# Antibody Recognition of the CI Repressor, Substitution by Substitution

The target is the CI repressor from Alphaproteobacteria, possibly a single domain of it: MSNSENIAREALREAKKAVGTVKLAQGLGIRSQAVSGWYMVPPRRVLDVERLSGVPRWRLRPDLYPSPEAAA

The starting binder is an antibody Fv, with each chain numbered sequentially and prefixed H: (heavy) or L: (light): VH: EVQLVQSGGGLVKPGGSLRLSCAASGITLSNDWMSWVRQAPGKGLEWVSVINPLGITSYADSVKGRFTISRDNSKNTLYLQMNSLRAEDTAVYYCARYSPPYYYRRGMEYWGQGTLVTVSS VL: DIQMTQSPSSLSASVGDRVTITCRASQSIGYSLNWYQQKPGKAPKLLIYAARFLQSGVPSRFSGSGSETEFTLTISSLHPDDFATYYCQQYVNLLPLTFGQGTKVEIK

Predicted complex (target, then binder):
């Protein structure tokens, strides 16, 4: 398991804790069972999860979004 | 043009109540996070409260149980109900709105003009 | 709670000077840091977000750097319009948000 995967899994847990799994799923227009089953935030959901939860995209999916330092 | 126009401040005795309003134009308040930030005379910025697009709220410990943030989407207006006011609540209160990020999550981009709340015997 | 400590609390500088303001977090916050500028009687203005990105309309003489616990705001060549108070603000634990105590930049 990569360091990137560890970061992403912790970020997902933080997002669920911040908003609640049911409310997060409601805001995304999907079933709560789908959110509960995620290993990591799916690529197409990253930006909405960031907006709803406040957890930044570079933590939610570091494999897809470079850190602010690297993105410069 | 985005504007946040604040109202509802003034002088109140300790234990009293006030409701602050922040009316938005040129932007929809419910699309991102809204916050109240205060600044006591001669002091720095202090975060007070936030409401997110799902209506989830949070408060600074110093105001929990006394202040309530709310939003009326039909009026595009943010409110702060302040109860059981104390002298230490004396400050200029700002409403602030986050913007949707194109690249990375931004901070509070839009600010109201501020309104003074004075709590004094 | 995460405490944010700015240094210096104030500084005096001349037009054209390079100015550096430091913000230190009591624990790691990654890149979750904003910088604001505030002039007397005015609302704060967002300058830098995510530790390093310039807000739209902010002059390129402003830059942000750092990560984790130590961050800097740099003004490469101070302009008269830059005399103000600057605040850092963390948002790693979305709530509570915390601001640094501010750094006042004054004309020498």

Every structure and every binding outcome described here is computed; none has been measured.

## 1. L:Ser32 and L:Leu94

The starting design is the first template. This trial places isoleucine in place of L:Ser32, in CDR-L1, and glutamine in place of L:Leu94, in CDR-L3. The pair is expected to hurt binding, and the template stays as it was. In the template, L:Ser32 only grazes the target's Pro56 and Trp58, while L:Leu94 rests against the target's Ser53 and Gly54. The variant's placement is too uncertain for its new contacts to be read. Glutamine's polarity may suit the spot filled by L:Leu94 less well, though the trial cannot separate the two substitutions.

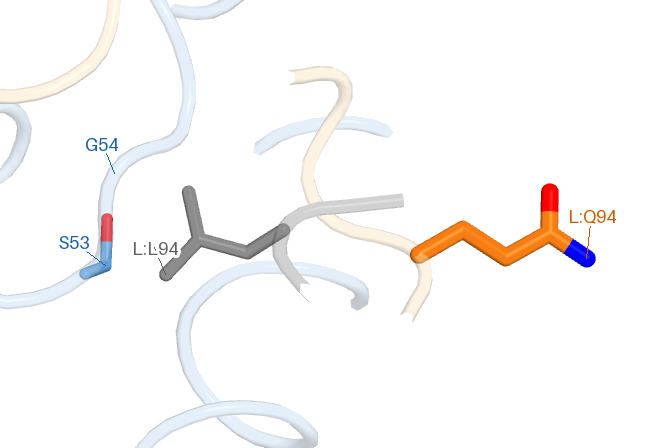
Glutamine (orange) in place of L:Leu94 (gray), with the target's Ser53 and Gly54 in blue. Here and below, any dashes link polar atoms that lie close in one sampled model; some don't hold up in repeat predictions, and the text doesn't count them.

## 2. H:Leu54 and H:Ile56

Both substitutions fall in CDR-H2: glycine in place of H:Leu54 and valine in place of H:Ile56. Predicted affinity decreases by a large margin, and neither is kept. In the template, H:Leu54 lies against the target's Val19, Lys23 and Leu52, and H:Ile56 shares the first two of those neighbors. The variant has no reliable modelled pose. Glycine has no side chain with which to fill the space left by leucine, a probable cause of the loss, whereas valine is a much smaller change.

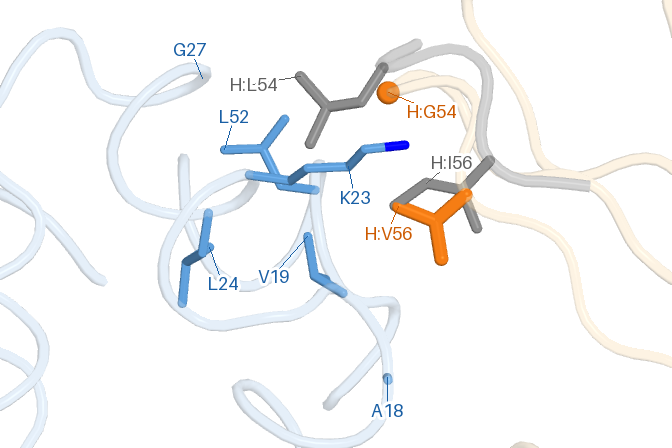
Glycine in place of H:Leu54 and valine in place of H:Ile56, near the target's Ala18, Val19, Lys23, Leu24, Gly27 and Leu52.

## 3. L:Ser32 and L:Asn93

Here glutamate stands in place of L:Ser32 and serine in place of L:Asn93, a CDR-L3 residue that lightly touches the target's Glu14. By the score, the variant is about level with the template, which is retained. The new L:Glu32 forms a salt bridge with the target's Arg59 and leans on Pro56, and L:Ser93 meets Gly54 and Val55. Elsewhere, H:Asn31 loses its backbone hydrogen bond to the target's Arg51, H:Tyr104 leaves Ala71, and L:Tyr31 leaves Ser67. The gain in charge pairing may simply be offset by these losses.

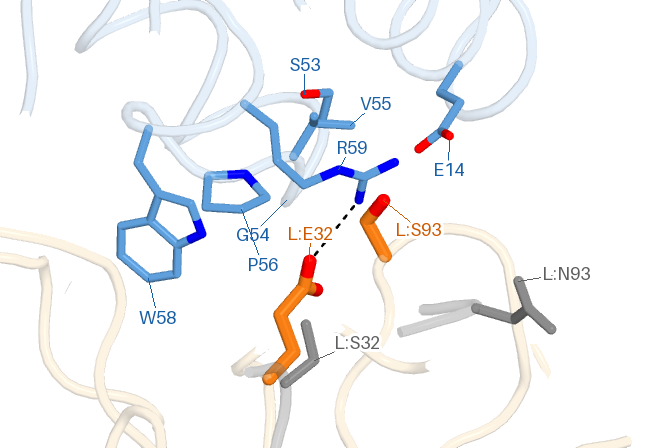
Glutamate in place of L:Ser32 and serine in place of L:Asn93, near the target's Glu14, Ser53, Gly54, Val55, Pro56, Trp58 and Arg59.

## 4. H:Ile56 and H:Tyr103

Valine in place of H:Ile56 returns, now joined by phenylalanine in place of H:Tyr103, in CDR-H3. The modelled interface improves, and both substitutions enter the template. H:Val56 still touches the target's Val19 but gives up Lys23. H:Tyr103 had a backbone hydrogen bond to the target's Arg57; H:Phe103 makes only slight contact with Arg57 and Ala71. L:Phe53 newly reaches Ala71. These changes do not clearly explain the gain. They do show that valine at H:56 is acceptable in this pairing, which shifts suspicion for the previous CDR-H2 result toward glycine at H:54.

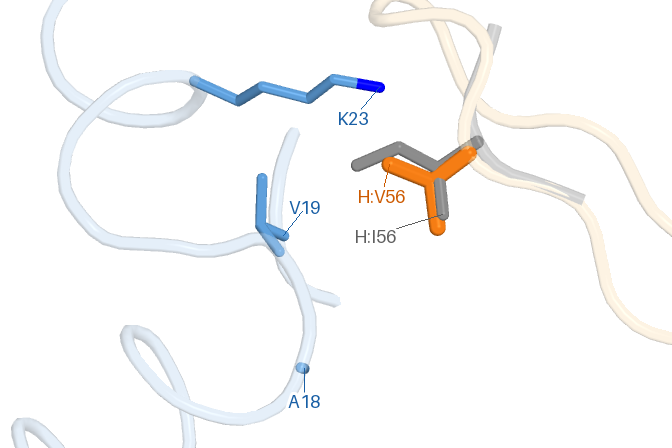
Valine in place of H:Ile56, near the target's Ala18, Val19 and Lys23.

## 5. H:Phe103 and L:Tyr31

This trial combines isoleucine in place of H:Phe103 with serine in place of L:Tyr31, in CDR-L1. The variant greatly underperforms the template in silico and is dropped. L:Tyr31 spreads over the target's Trp58, Ser67, Pro68 and Glu69, while H:Phe103 has only its slight contacts. No trustworthy pose shows what replaces them. Removing two aromatic rings at once may leave too little contact surface, but the pair does not reveal which loss matters more.

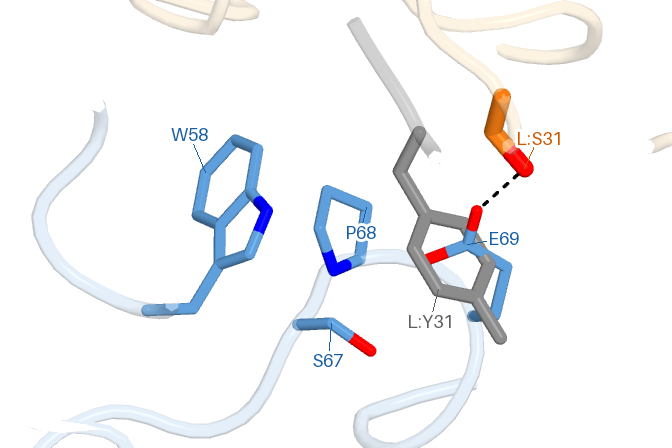
Serine in place of L:Tyr31, near the target's Trp58, Ser67, Pro68 and Glu69.

## 6. H:Pro100 and L:Leu95

Isoleucine in place of H:Pro100, in CDR-H3, is paired with phenylalanine in place of L:Leu95, in CDR-L3. The result is inferior by the score, so the template is unchanged. Neither original residue has a steady target contact. H:Ile100 comes to rest on the target's Glu50, while L:Phe95 still finds no partner. H:Phe103 gains a backbone hydrogen bond to Arg57, H:Arg106 a side-chain bond to the backbone of Gly54, and L:Tyr31 a bond to Glu69. Against that, H:Asn31 and H:Asp32 lose contact with Arg51, and H:Tyr104 with Arg57. This mixed tally does not account for the predicted decline.

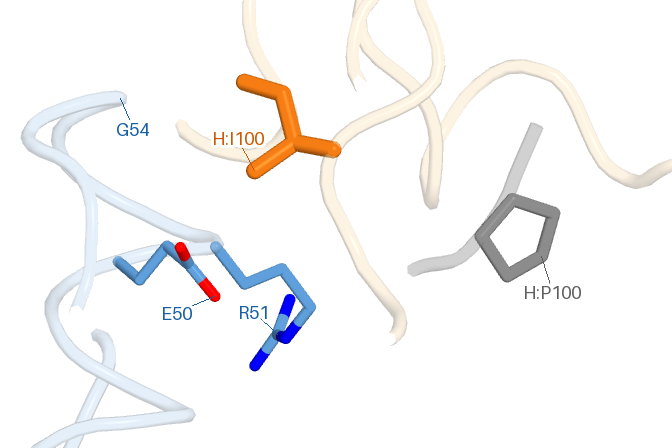
Isoleucine in place of H:Pro100, near the target's Glu50, Arg51 and Gly54.

## 7. H:Tyr102 and L:Tyr31

Glycine in place of H:Tyr102, in CDR-H3, accompanies serine in place of L:Tyr31. Predicted affinity drops steeply, and the template stands. H:Tyr102 only brushes the target's Arg57, whereas L:Tyr31 has its broad contact with Trp58, Ser67, Pro68 and Glu69. The variant's pose is too uncertain to interpret. As before, two aromatic side chains vanish together, which may cost more than the interface can absorb; the share owed to each is unknown.

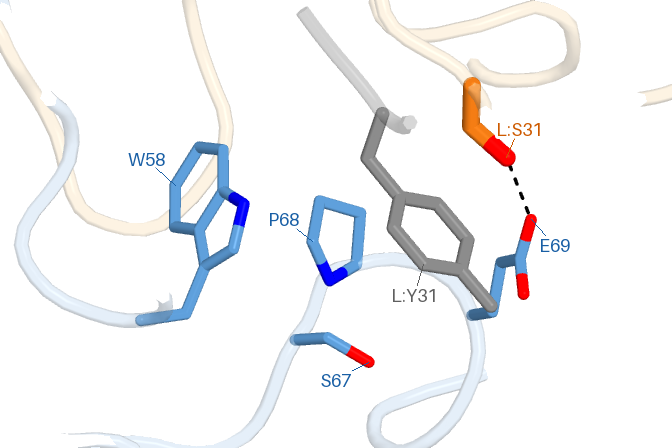
Serine in place of L:Tyr31, here paired with a change at H:Tyr102, near the target's Trp58, Ser67, Pro68 and Glu69.

## 8. H:Phe103 and L:Arg52

Isoleucine in place of H:Phe103 now comes with serine in place of L:Arg52, in CDR-L2. The combination is expected to hurt binding severely, and it is not adopted. L:Arg52 forms a salt bridge with the target's Glu69 and also lies on Pro68; H:Phe103 contributes little direct contact. The model gives no dependable view of the variant. Serine is short and uncharged, so it cannot replace the salt bridge, a plausible reason for the fall, although H:103 changes too.

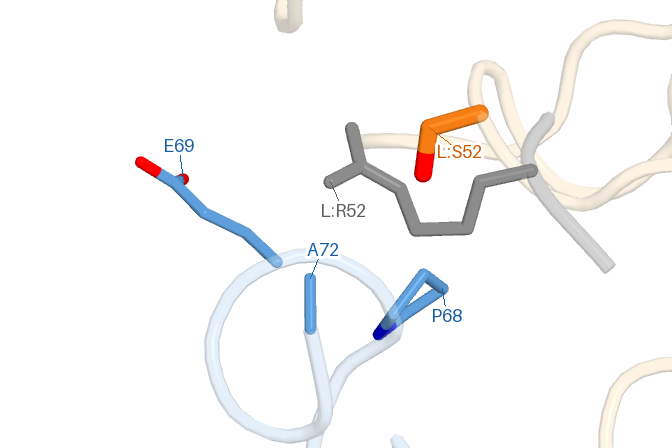
Serine in place of L:Arg52, near the target's Pro68, Glu69 and Ala72.

## 9. L:Ser32 and L:Asn93

Proline in place of L:Ser32 and glycine in place of L:Asn93 alter two light-chain loops. The modelled interface deteriorates sharply, and the template carries on unmodified. L:Ser32 makes only glancing contact with the target's Pro56 and Trp58, but L:Asn93 hydrogen-bonds to Glu14, and glycine has no side chain to do so. The new pose is unresolved. Proline stiffens a backbone and glycine loosens it, so the loops may lose their shape; the trial does not say which one matters.

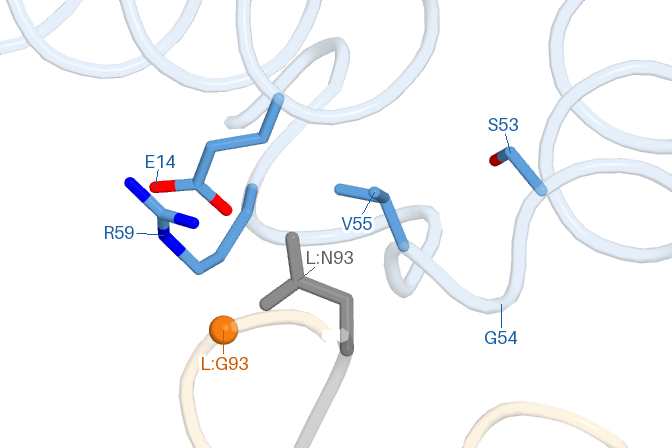
Glycine in place of L:Asn93, near the target's Glu14, Ser53, Gly54, Val55 and Arg59.

## 10. H:Phe103 and L:Tyr31

Proline in place of H:Phe103 is tried with isoleucine in place of L:Tyr31. In silico, the variant falls far short of the template, which is kept. The contacts at stake are H:Phe103's light touch on the target's Arg57 and Ala71 and L:Tyr31's wide footprint on Trp58, Ser67, Pro68 and Glu69. No firm pose is available. Isoleucine is greasy but has neither ring nor hydroxyl, perhaps a poor exchange beside charged Glu69; proline at H:103 may be equally to blame.

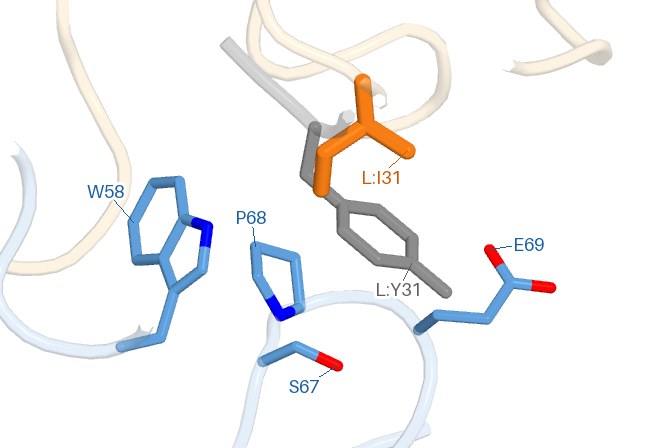
Isoleucine in place of L:Tyr31, near the target's Trp58, Ser67, Pro68 and Glu69.

## 11. L:Leu95 and L:Pro96

Phenylalanine in place of L:Leu95 is tested again, this time beside leucine in place of L:Pro96. The pair is expected to help, and both substitutions join the template. L:Phe95 now settles against the target's Ala18 and Val19, where L:Leu95 had no steady contact; position 96 has none before or after. H:Trp33 also gains Leu52, L:Arg52 gains Ala72 and L:Leu94 gains Gly54, while H:Asp32 leaves Arg51. A nonpolar ring on a nonpolar patch is a likely source of the improvement, but L:Leu96 may be what lets it arrive there.

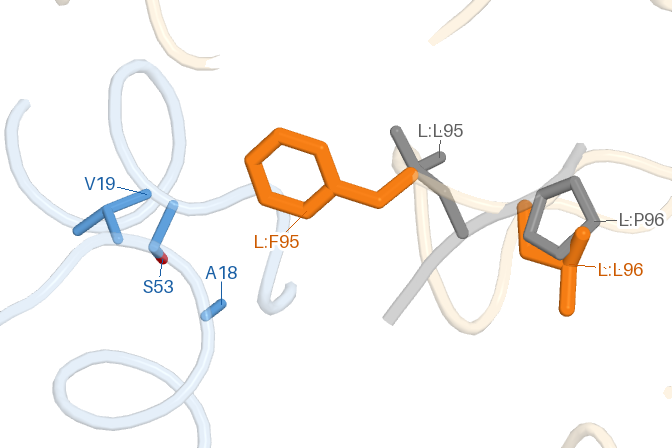
Phenylalanine in place of L:Leu95 and leucine in place of L:Pro96, near the target's Ala18, Val19 and Ser53.

## 12. H:Met108 and L:Tyr31

Phenylalanine in place of H:Met108, in CDR-H3, is joined by serine in place of L:Tyr31. The variant outperforms the template in silico, and both substitutions are carried forward. H:108 has no steady target contact in either form. L:Ser31 gives up Trp58 and Ser67 but stays on Pro68 and hydrogen-bonds to Glu69 through both backbone and side chain. H:Tyr104 adds a side-chain bond to the backbone of Ser67, while H:Asn31 loses its backbone bond to Arg51. Small, polar serine may suit Glu69 well here, yet the same residue accompanied steep predicted losses in other pairings, so its value appears to depend on context.

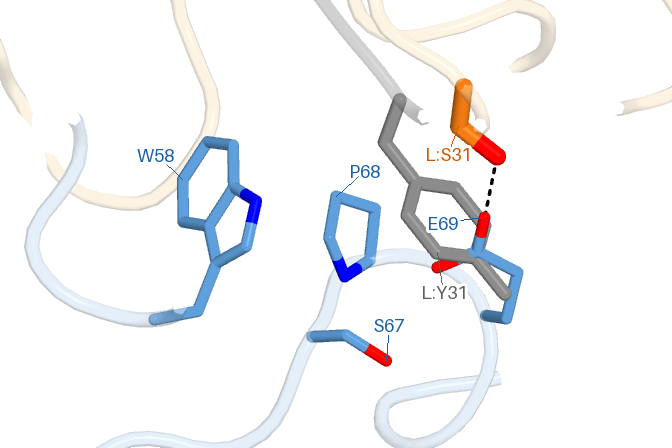
Serine in place of L:Tyr31, here paired with a change at H:Met108, near the target's Trp58, Ser67, Pro68 and Glu69.

## 13. H:Phe103 and H:Glu109

Two CDR-H3 substitutions are made: isoleucine in place of H:Phe103 and aspartate in place of H:Glu109. Predicted affinity is essentially unchanged, and the template remains. Both H:Phe103 and its replacement make only faint contact with the target's Arg57 and Trp58, and H:109 has no steady contact in either form. One nonpolar side chain replacing another at the edge of the interface probably changes little. Isoleucine at H:103 therefore looks tolerable in this template, despite its presence in two poorly ranked earlier pairs.

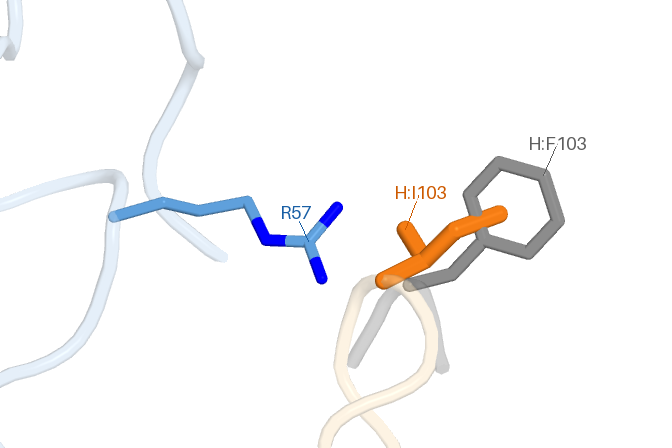
Isoleucine in place of H:Phe103, near the target's Arg57.

## 14. H:Leu29 and H:Gly107

Valine in place of H:Leu29, in CDR-H1, is combined with alanine in place of H:Gly107, in CDR-H3. By the score, the variant neither gains nor loses appreciably, and the template is retained. None of these residues, old or new, steadily touches the target. Around them, H:Arg106 gains Pro56, while H:Tyr104 loses its bond to the backbone of Ser67 and L:Ala50 leaves Pro68. Both substitutions are small changes in size away from the contact surface, which fits the flat result.

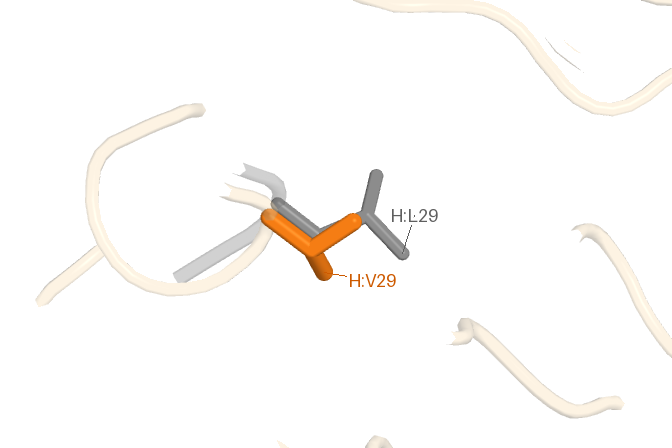
Valine in place of H:Leu29, with no target residue close enough to be drawn.

## 15. H:Arg106 and L:Phe95

Serine in place of H:Arg106, in CDR-H3, is paired with tyrosine in place of L:Phe95. The modelled interface becomes far worse, and the template is left intact. H:Arg106 forms a salt bridge with the target's Glu50 and lies on Trp58, despite sitting near the like-charged Arg57; H:Ser106 has no steady contact. L:Tyr95 keeps Ala18, loses Val19 and gains a side-chain hydrogen bond to the backbone of Ser53. Losing the charge pair with Glu50 is the likelier cause, though tyrosine's part is not isolated.

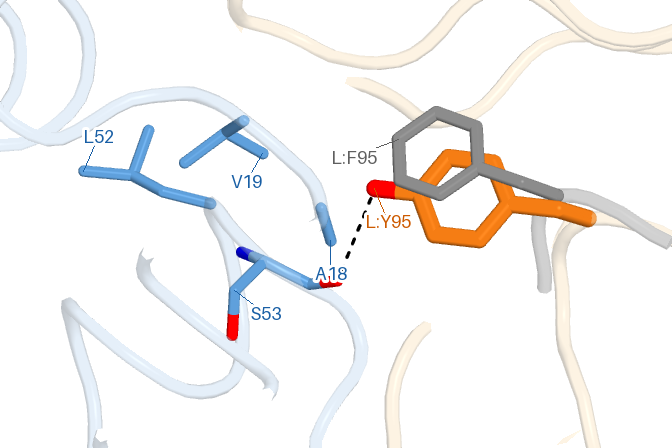
Tyrosine in place of L:Phe95, near the target's Ala18, Val19, Leu52 and Ser53.

## The final design

The overall best is the template formed at trial 12, predicted to be far better than the starting design. It carries valine at H:56, phenylalanine at H:103 and H:108, serine at L:31, phenylalanine at L:95 and leucine at L:96: VH: EVQLVQSGGGLVKPGGSLRLSCAASGITLSNDWMSWVRQAPGKGLEWVSVINPLGVTSYADSVKGRFTISRDNSKNTLYLQMNSLRAEDTAVYYCARYSPPYFYRRGFEYWGQGTLVTVSS VL: DIQMTQSPSSLSASVGDRVTITCRASQSIGSSLNWYQQKPGKAPKLLIYAARFLQSGVPSRFSGSGSETEFTLTISSLHPDDFATYYCQQYVNLFLLTFGQGTKVEIK

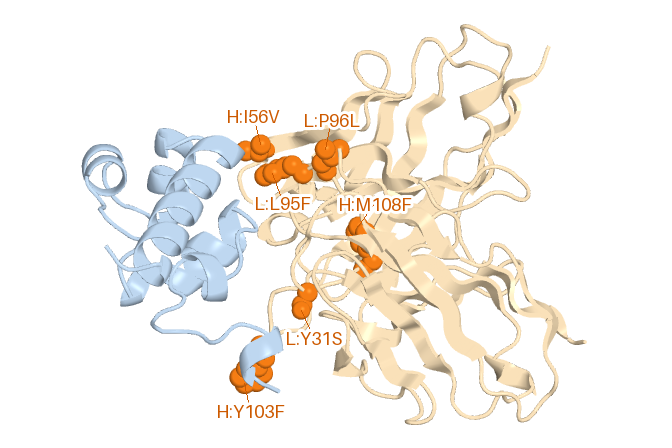
The whole final complex, with the target pale blue, the binder pale orange and the side chains that differ from the start shown as orange spheres.

## What this target wants from a binder

The predictions favor nonpolar side chains over the target's Ala18, Val19 and Leu52: leucine at H:54, valine at H:56 and phenylalanine at L:95. Glycine at H:54 is best avoided, since its partner in that trial later proved acceptable. Phenylalanine at L:95 made contact only when L:96 was leucine, so the two are best kept together.

Around the target's Glu50 and Trp58, the predictions favor a long, positively charged residue at H:106; serine there coincided with a large loss. L:Arg52 also looks worth keeping: it begins with a salt bridge to Glu69 and ends with a side-chain bond to the backbone of Pro68 and contact with Ala72. H:Trp33, H:Asn52 and H:Tyr104 bond through their side chains to the target's backbone, and H:Tyr104 also covers Trp58, Pro66, Pro68 and Ala71. None of the three was varied, so their importance is inferred from contacts alone.

Other positions depend on their surroundings. L:31 accepts serine in the final design, but not in two earlier pairings. H:103 tolerates isoleucine late but not early, and proline there is doubtful. At L:32 and L:93, the proline and glycine pair is best avoided, whereas glutamate with serine is roughly neutral. Leucine at L:94 is the safer choice beside Gly54, with some doubt because glutamine was tested only alongside another change. Conservative changes at H:29, H:107 and H:109 seem to matter little.